Mutating a nanobody against a LuxR family regulator

The target, from an actinomycete LuxR family transcriptional regulator: MFGPRPTSILADSYLYSGRNDPGYDAFRDRVERLPNHLRATFDLLIQALPNKTIAKRLGLSEATVRSYISEIFAALGYTNRGELTITAIKAGY

The starting binder, a nanobody of 119 residues: EVQLVESGGGLVQPGGSLRLSCAASGFVFRSSFMSWVRQAPGKGLEWVATISQDVDYTDYVDSVKGRFTISRDNAKKSLYLQMNSLRAEDTAVYYCAKGIIGLNIIIYRGQGTLVTVSS

Predicted complex (target, then binder):
Amino acid sequence: MFGPRPTSILADSYLYSGRNDPGYDAFRDRVERLPNHLRATFDLLIQALPNKTIAKRLGLSEATVRSYISEIFAALGYTNRGELTITAIKAGY
Amino acid sequence: EVQLVESGGGLVQPGGSLRLSCAASGFVFRSSFMSWVRQAPGKGLEWVATISQDVDYTDYVDSVKGRFTISRDNAKKSLYLQMNSLRAEDTAVYYCAKGIIGLNIIIYRGQGTLVTVSS
């Protein structure tokens, strides 16, 4: 999972702008307004962890994790985990 | 702009100790998993340790288990690596890193801090 296997290297820390891009202010605002239980799921979701791993880490069922992910998508305006993850990284998460 | 600045490297004898620090800015540190990676002379990057955003999960490469401890201070936006019982094979440039843990991808790393373990 996190073992000695970083096999894909984005070579330098300056490849992405981070949280200073004002085009992501609305996204950051919505993330910061998430209820605590959704925010806990969001923080793990954007690490590209499987639902089973998220469930284990949070002490939830996988069904509950799926439900929370759907609520996060609705709150943030996304339908795709990959797009949400990339946006979150660009917004400084 | 994301910045990661490592410090605390130096020359140390085998069996010695060092504590590395990393100052982070430009991203939401308290939400991020953070890692230490290292690069020995002439070698590729090796993952060393990872810590979750809320500290409830830590993991280490086998060669450093029991000797190294990763920690963080979210209020200070700082990441640490306590390195004890150092060996010559720990000689490397050490980098503080942020990425996507589930994909084993490093997105950001700093310039690194050199640790040399030599008699």

Residues are numbered sequentially along each chain, not by an antibody scheme. All structures and effects on binding were computed rather than measured.

The site combined greasy and polar surfaces. In the binder's CDR3 loop, Ile100 and Ile107 rested against target Ile89, while Gly102 and Ile106 formed backbone hydrogen bonds with target Gln47 and Leu10, respectively. CDR1 reached target Leu44, Gly92 and Tyr93, and CDR2 met target Phe2 and Arg57.

When Y57Q was modeled, the complex was stabilized. Binder Tyr57, in CDR2, had lain against target Phe2, whereas the glutamine lay along target Arg57 and hydrogen-bonded to it. An amide oxygen suits an arginine partner, which may have offset the loss of binder Asp56's salt bridge to that residue. This mutant became the working design, the basis for further mutation and comparison.

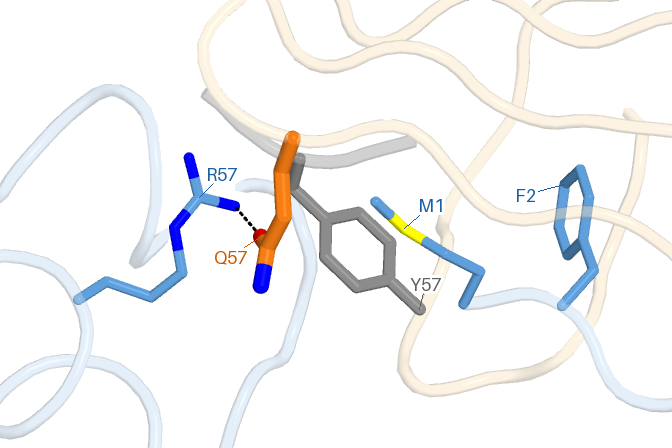
Y57Q is shown near target Met1, Phe2 and Arg57, with the old side chain gray, the new one orange and target residues blue. Here and below, any dashes link polar atoms that lie close in one sampled model; the text counts only contacts that most of the models share.

The F27T mutant was predicted to bind worse. The smaller CDR1 side chain touched target Tyr93 instead of Gly92, and the binder shifted, losing the salt bridge from its Arg30 to target Glu32 and the contact of its Phe33 with target Leu44. Those losses may have outweighed new framework contacts, and the mutant was set aside.

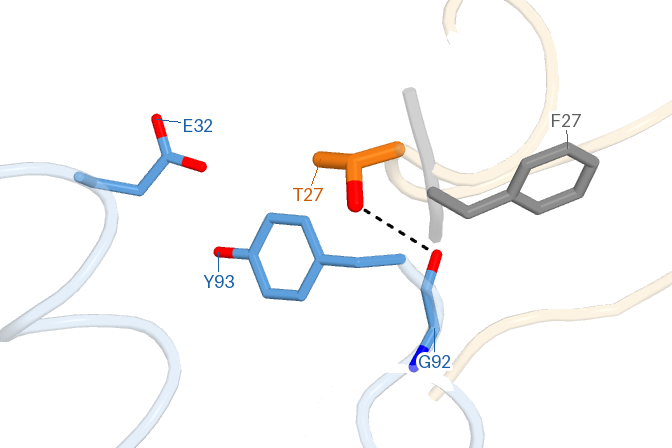
F27T is shown with target Glu32, Gly92 and Tyr93, the old binder laid onto the new pose.

G102N+I105H left the predicted hold far looser than the working design's. Binder Gly102 had bonded to the backbone of target Gln47, and binder Ile105 had touched target Ile9. The mutant could not be placed reliably. Crowding at the glycine or a more polar residue at 105 could each have been responsible.

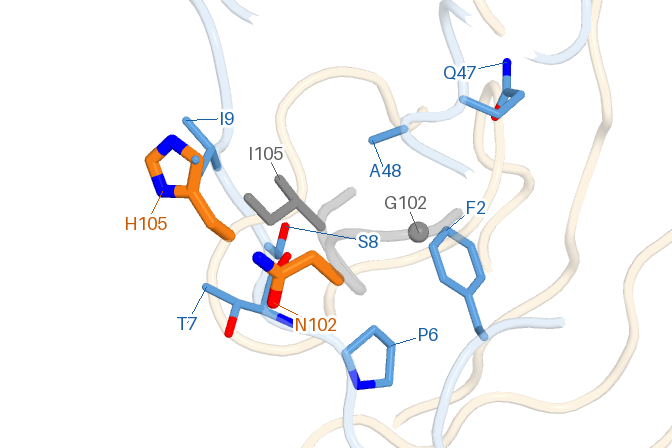
G102N+I105H is laid onto the earlier pose, near target Ile9, Gln47 and Ala48.

For D54N, predicted affinity was essentially unaltered. Binder Asp54 had paired with target Arg57 at the start, but had no stable partner in the working design, and asparagine found none either. The charge apparently mattered little, and Asp54 stayed.

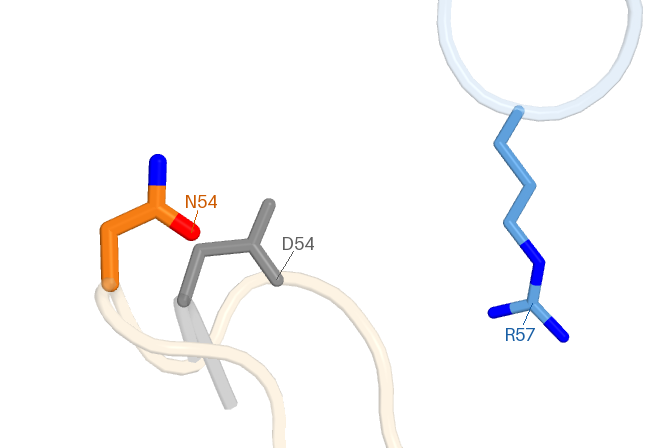
D54N is shown with target Arg57.

I100T+I105V made the nanobody a far weaker binder in the model. Binder Ile100 had nestled against target Gln47 and Ile89, and binder Ile105 against target Ile9. Both mutations trimmed nonpolar surface, a plausible cost, but no dependable structure emerged to show which mattered.

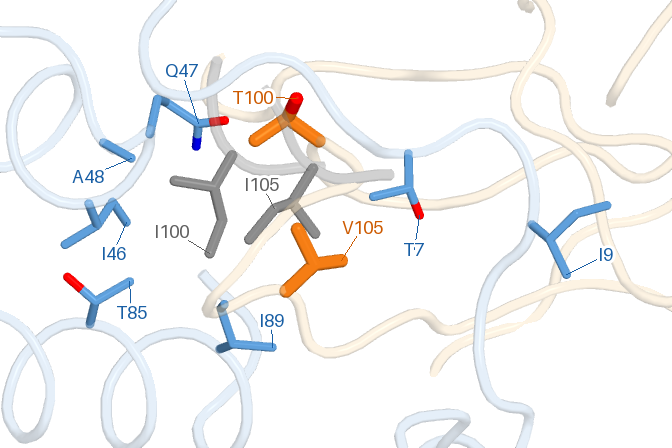
I100T+I105V is shown with target Ile9, Gln47 and Ile89.

Introducing Q57Y+I106L sharply lowered predicted affinity and left the binding geometry uncertain. The reversion removed the glutamine that bonded to target Arg57. Binder Ile106 had fitted among target Phe2, Pro6 and Ser8, pairing its backbone with target Thr7 and Ile9. Leucine favors an extended backbone less than isoleucine does, which may have added to the loss.

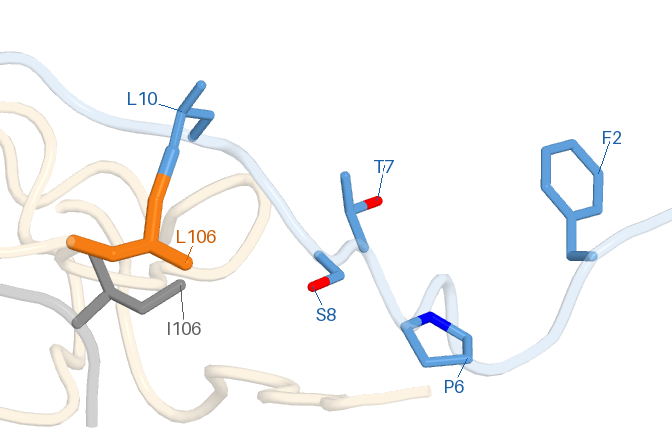
I106L is shown with target Phe2, Pro6, Thr7, Ser8 and Leu10.

When F27T+T50W was modeled, the complex became more stable. Binder position 27 moved from target Gly92 to Arg19, and position 50, in CDR2, from target Met1 to Arg57. The binder settled differently, its Gln53 and Phe33 gaining contacts with target Asp43 as its Val28 released target Gly92 and Tyr93. Since F27T alone had hurt, tryptophan probably drove the gain, by itself or together with Thr27. Its broad aromatic face is well suited to arginine's flat, charged group. Both mutations entered the working design.

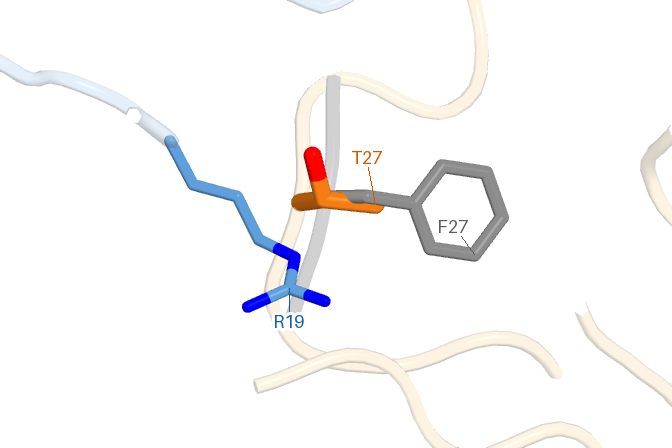
F27T is shown with target Arg19, the old binder laid onto the new pose.

The Q57L+L103D mutant was predicted to bind far worse, with no trustworthy placement. Binder Gln57 had only grazed target Leu44, Arg57 and Leu58, while binder Leu103, in CDR3, had leaned on target Ala48. Putting a charge against a nonpolar alanine could be costly, although Q57L may have contributed.

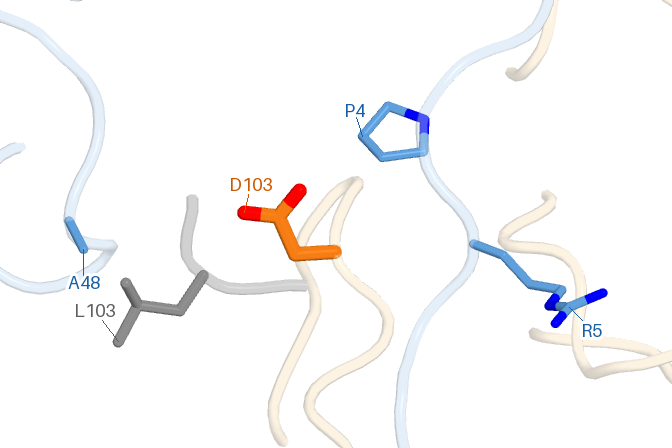
L103D is laid onto the earlier pose, near target Pro4, Arg5 and Ala48.

D56N+Y108R tightened the predicted hold on the target. Binder position 56, in CDR2, had no lasting contact before or after. In CDR3, Tyr108 had touched target Ala11 and Leu15, but arginine found no regular partner, and binder Asn104 also lost contact with target Pro6. The contacts did not explain the gain. Both mutations were carried forward.

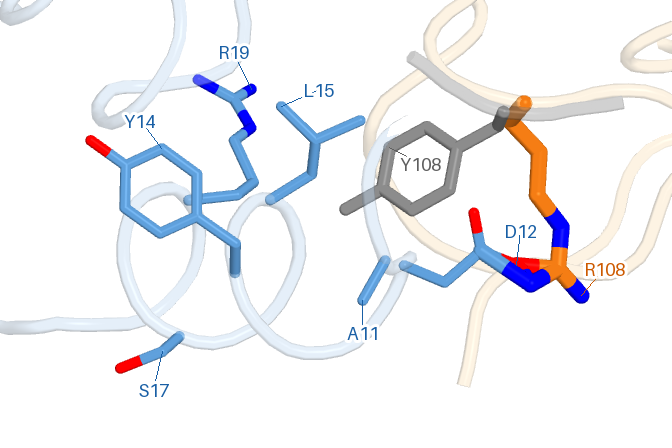
Y108R is shown with target Ala11, Asp12 and Leu15.

For I105N+R108H, predicted affinity was severely compromised, and the complex was poorly defined. Binder Ile105 had merely brushed target Thr7 and Ser8, and binder Arg108 had no consistent partner, so direct contacts offered little explanation.

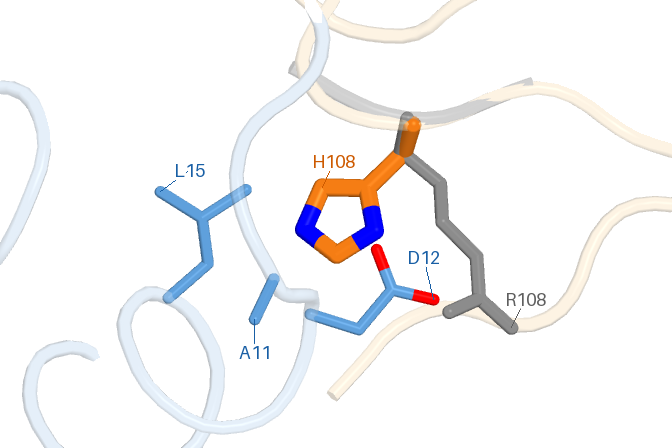
R108H is laid onto the earlier pose, near target Ala11, Asp12 and Leu15.

N104G+I106L left a far weaker predicted binder. Binder Asn104 had lain against target Pro4 and Arg5 and bonded to the backbone of target Thr7, whereas glycine only skimmed the surface. Binder Leu106 still touched target Ile9 but lacked isoleucine's backbone bonds to target Ser8, Ile9 and Leu10, and the binder shifted. Together the mutations seem to have unzipped CDR3 from the target strand.

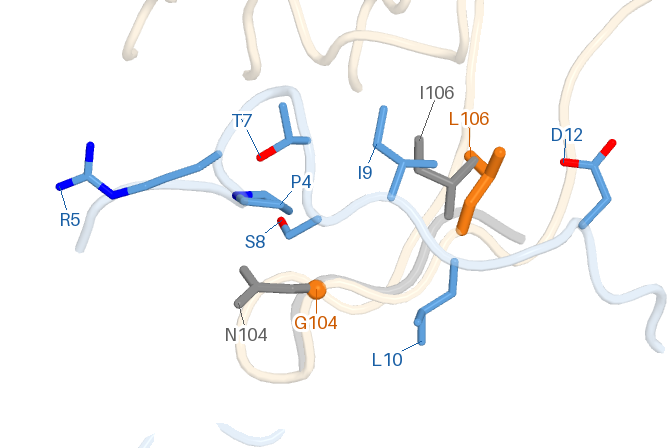
N104G+I106L is shown with target Pro4, Arg5, Thr7, Ser8, Ile9 and Leu10.

Introducing I107N greatly lowered computed affinity. Binder Ile107 had sat against target Ile89, but asparagine instead hydrogen-bonded to the backbone of target Tyr93. The binder moved, and its Phe33 left target Asp43 and Leu44. This lone mutation suggested that a new hydrogen bond could not replace the hydrophobic contact.

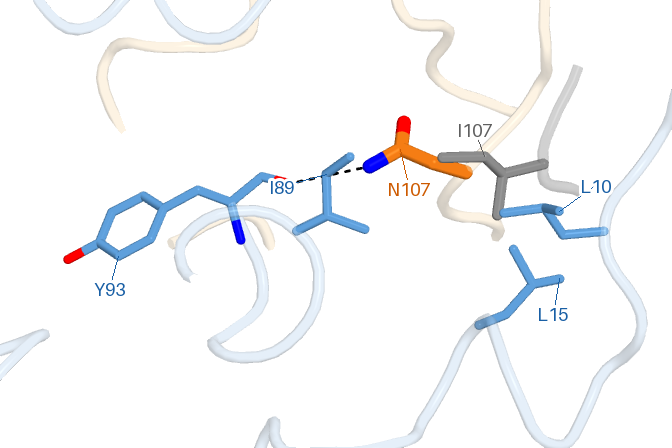
I107N is shown with target Leu10, Leu15, Ile89 and Tyr93.

When G102L was modeled, the complex was strongly destabilized, and no convincing arrangement remained. Binder Gly102 had met target Gln47 backbone to backbone. Glycine permits close approaches and unusual backbone angles, and leucine probably denied the loop one or both.

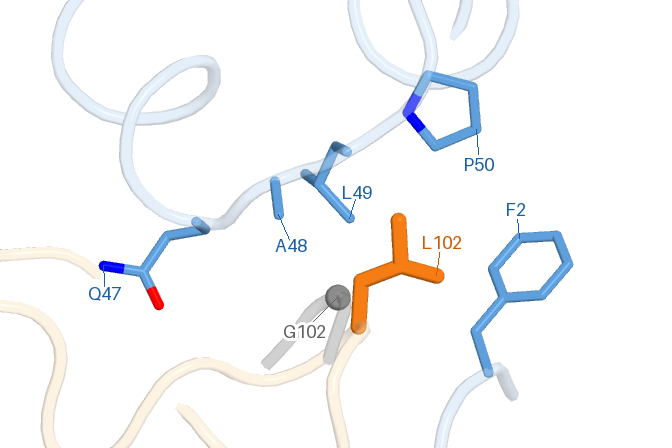
G102L is shown with target Gln47, Ala48 and Leu49.

The N104Y mutant was predicted to bind about as well as the working design. Binder Asn104's contacts with target Pro4, Arg5 and Thr7 gave way to glancing ones with target Met1, Phe2 and Pro6. The old contacts thus looked dispensable, hinting that N104G+I106L had suffered from glycine's flexibility or from the leucine. Asn104 was retained.

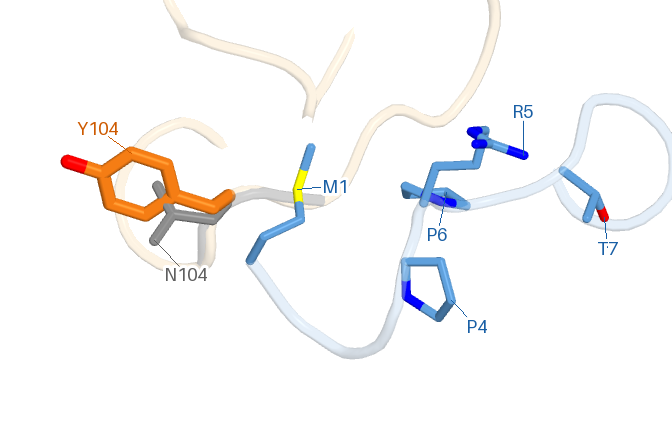
N104Y is shown with target Met1, Pro4, Arg5, Pro6 and Thr7.

L103N+R108D made a much weaker binder by prediction, one that could not be positioned with confidence. It replaced the leucine resting on target Ala48 with a polar residue and reversed the charge at binder position 108, which had no firm contact. Either could have hurt.

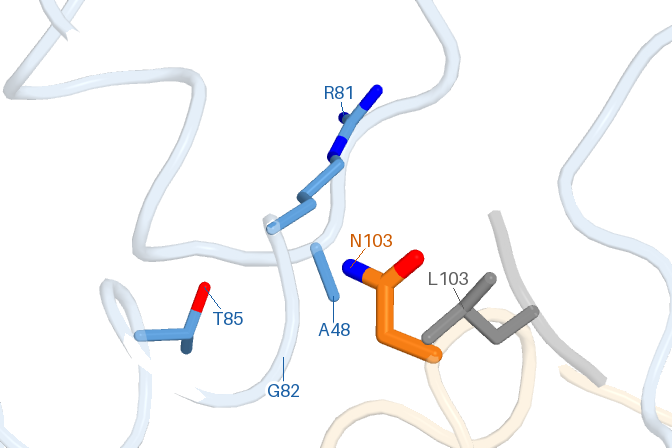
L103N is shown with target Ala48, Arg81, Gly82 and Thr85.

Introducing Q57L+G102T cut predicted affinity steeply and left the pose unresolved. Leucine could not reproduce binder Gln57's hydrogen bond to target Arg57, and threonine added a branched side chain where binder Gly102 met target Gln47. Given the G102L result, losing the glycine may have been enough.

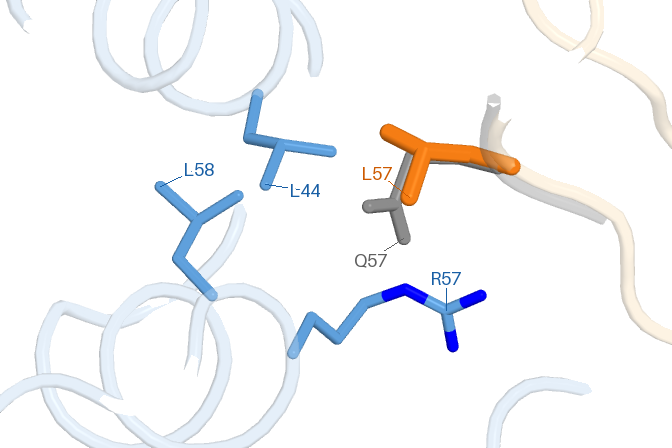
Q57L is laid onto the earlier pose, near target Leu44, Arg57 and Leu58.

I101P+I106L left the modeled hold far looser, with no clear binding mode. Binder Ile101 had touched target Gln47 and bonded to it through the main chain, which proline restricts and deprives of its amide hydrogen. Binder Ile106 had paired with the target strand. I106L again accompanied a large loss, though it had not been tested alone.

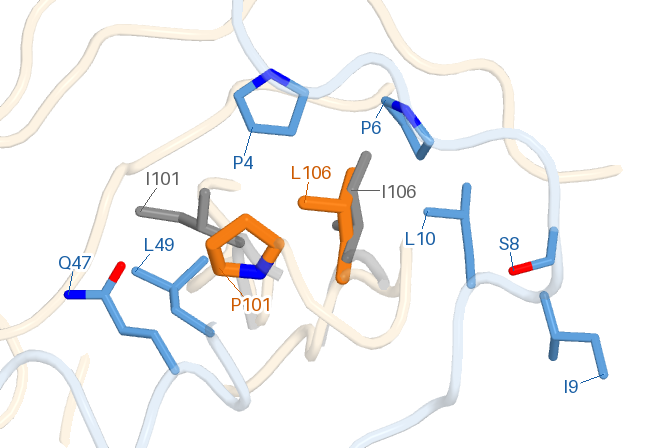
I101P+I106L is shown with target Ser8, Ile9, Leu10 and Gln47.

For S32I+I107A, predicted affinity was badly compromised, and the mutant's placement was doubtful. Binder Ser32, in CDR1, had hydrogen-bonded to the backbone of target Gly92, which an isoleucine side chain cannot do. Alanine at binder position 107 was probably too short to reach target Ile89. The two effects could not be separated.

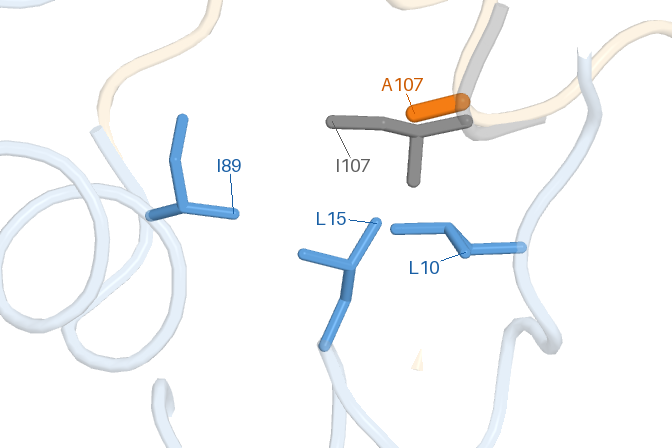
I107A is laid onto the earlier pose, near target Leu10, Leu15 and Ile89.

The best design carried F27T+T50W+D56N+Y57Q+Y108R. It was predicted to bind far better than the starting nanobody, although its interface was modeled with only moderate confidence.

Its sequence: EVQLVESGGGLVQPGGSLRLSCAASGTVFRSSFMSWVRQAPGKGLEWVAWISQDVNQTDYVDSVKGRFTISRDNAKKSLYLQMNSLRAEDTAVYYCAKGIIGLNIIIRRGQGTLVTVSS

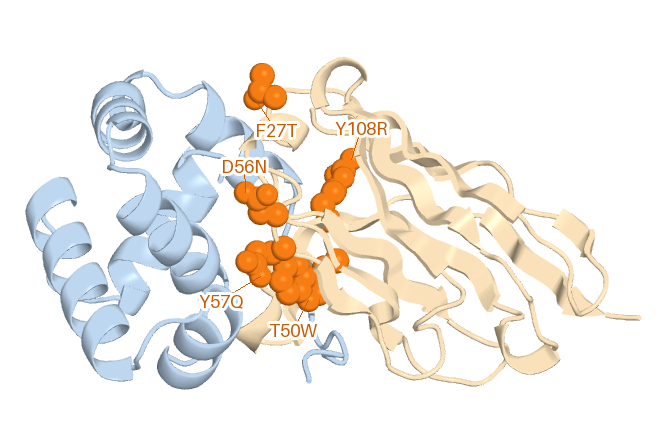
The final complex shows the target in pale blue, the binder in pale orange and the side chains that differ from the start as orange spheres.

Against this target, the predictions favored a CDR3 that combined backbone pairing with hydrophobic contact. The clearest evidence supported glycine at binder position 102, beside target Gln47, and a large nonpolar side chain at 107, against target Ile89. Paired mutations also suggested keeping binder Ile100 and Ile101 by target Gln47, binder Leu103 on target Ala48, and binder Ile106 along the target strand from Ser8 to Leu10. In CDR2, the favored arrangement surrounded target Arg57 with the binder's aromatic Trp50, polar Gln57 and acidic Asp59.

Binder positions 54 and 104 each tolerated a substitution, Thr27 was favored only alongside Trp50, and Asn56 with Arg108 helped for reasons that remained unclear. The predictions argued against adding a side chain at 102, shrinking the hydrophobic residues from 100 to 107 or making them polar, and disturbing the loop's backbone hydrogen bonds to the target.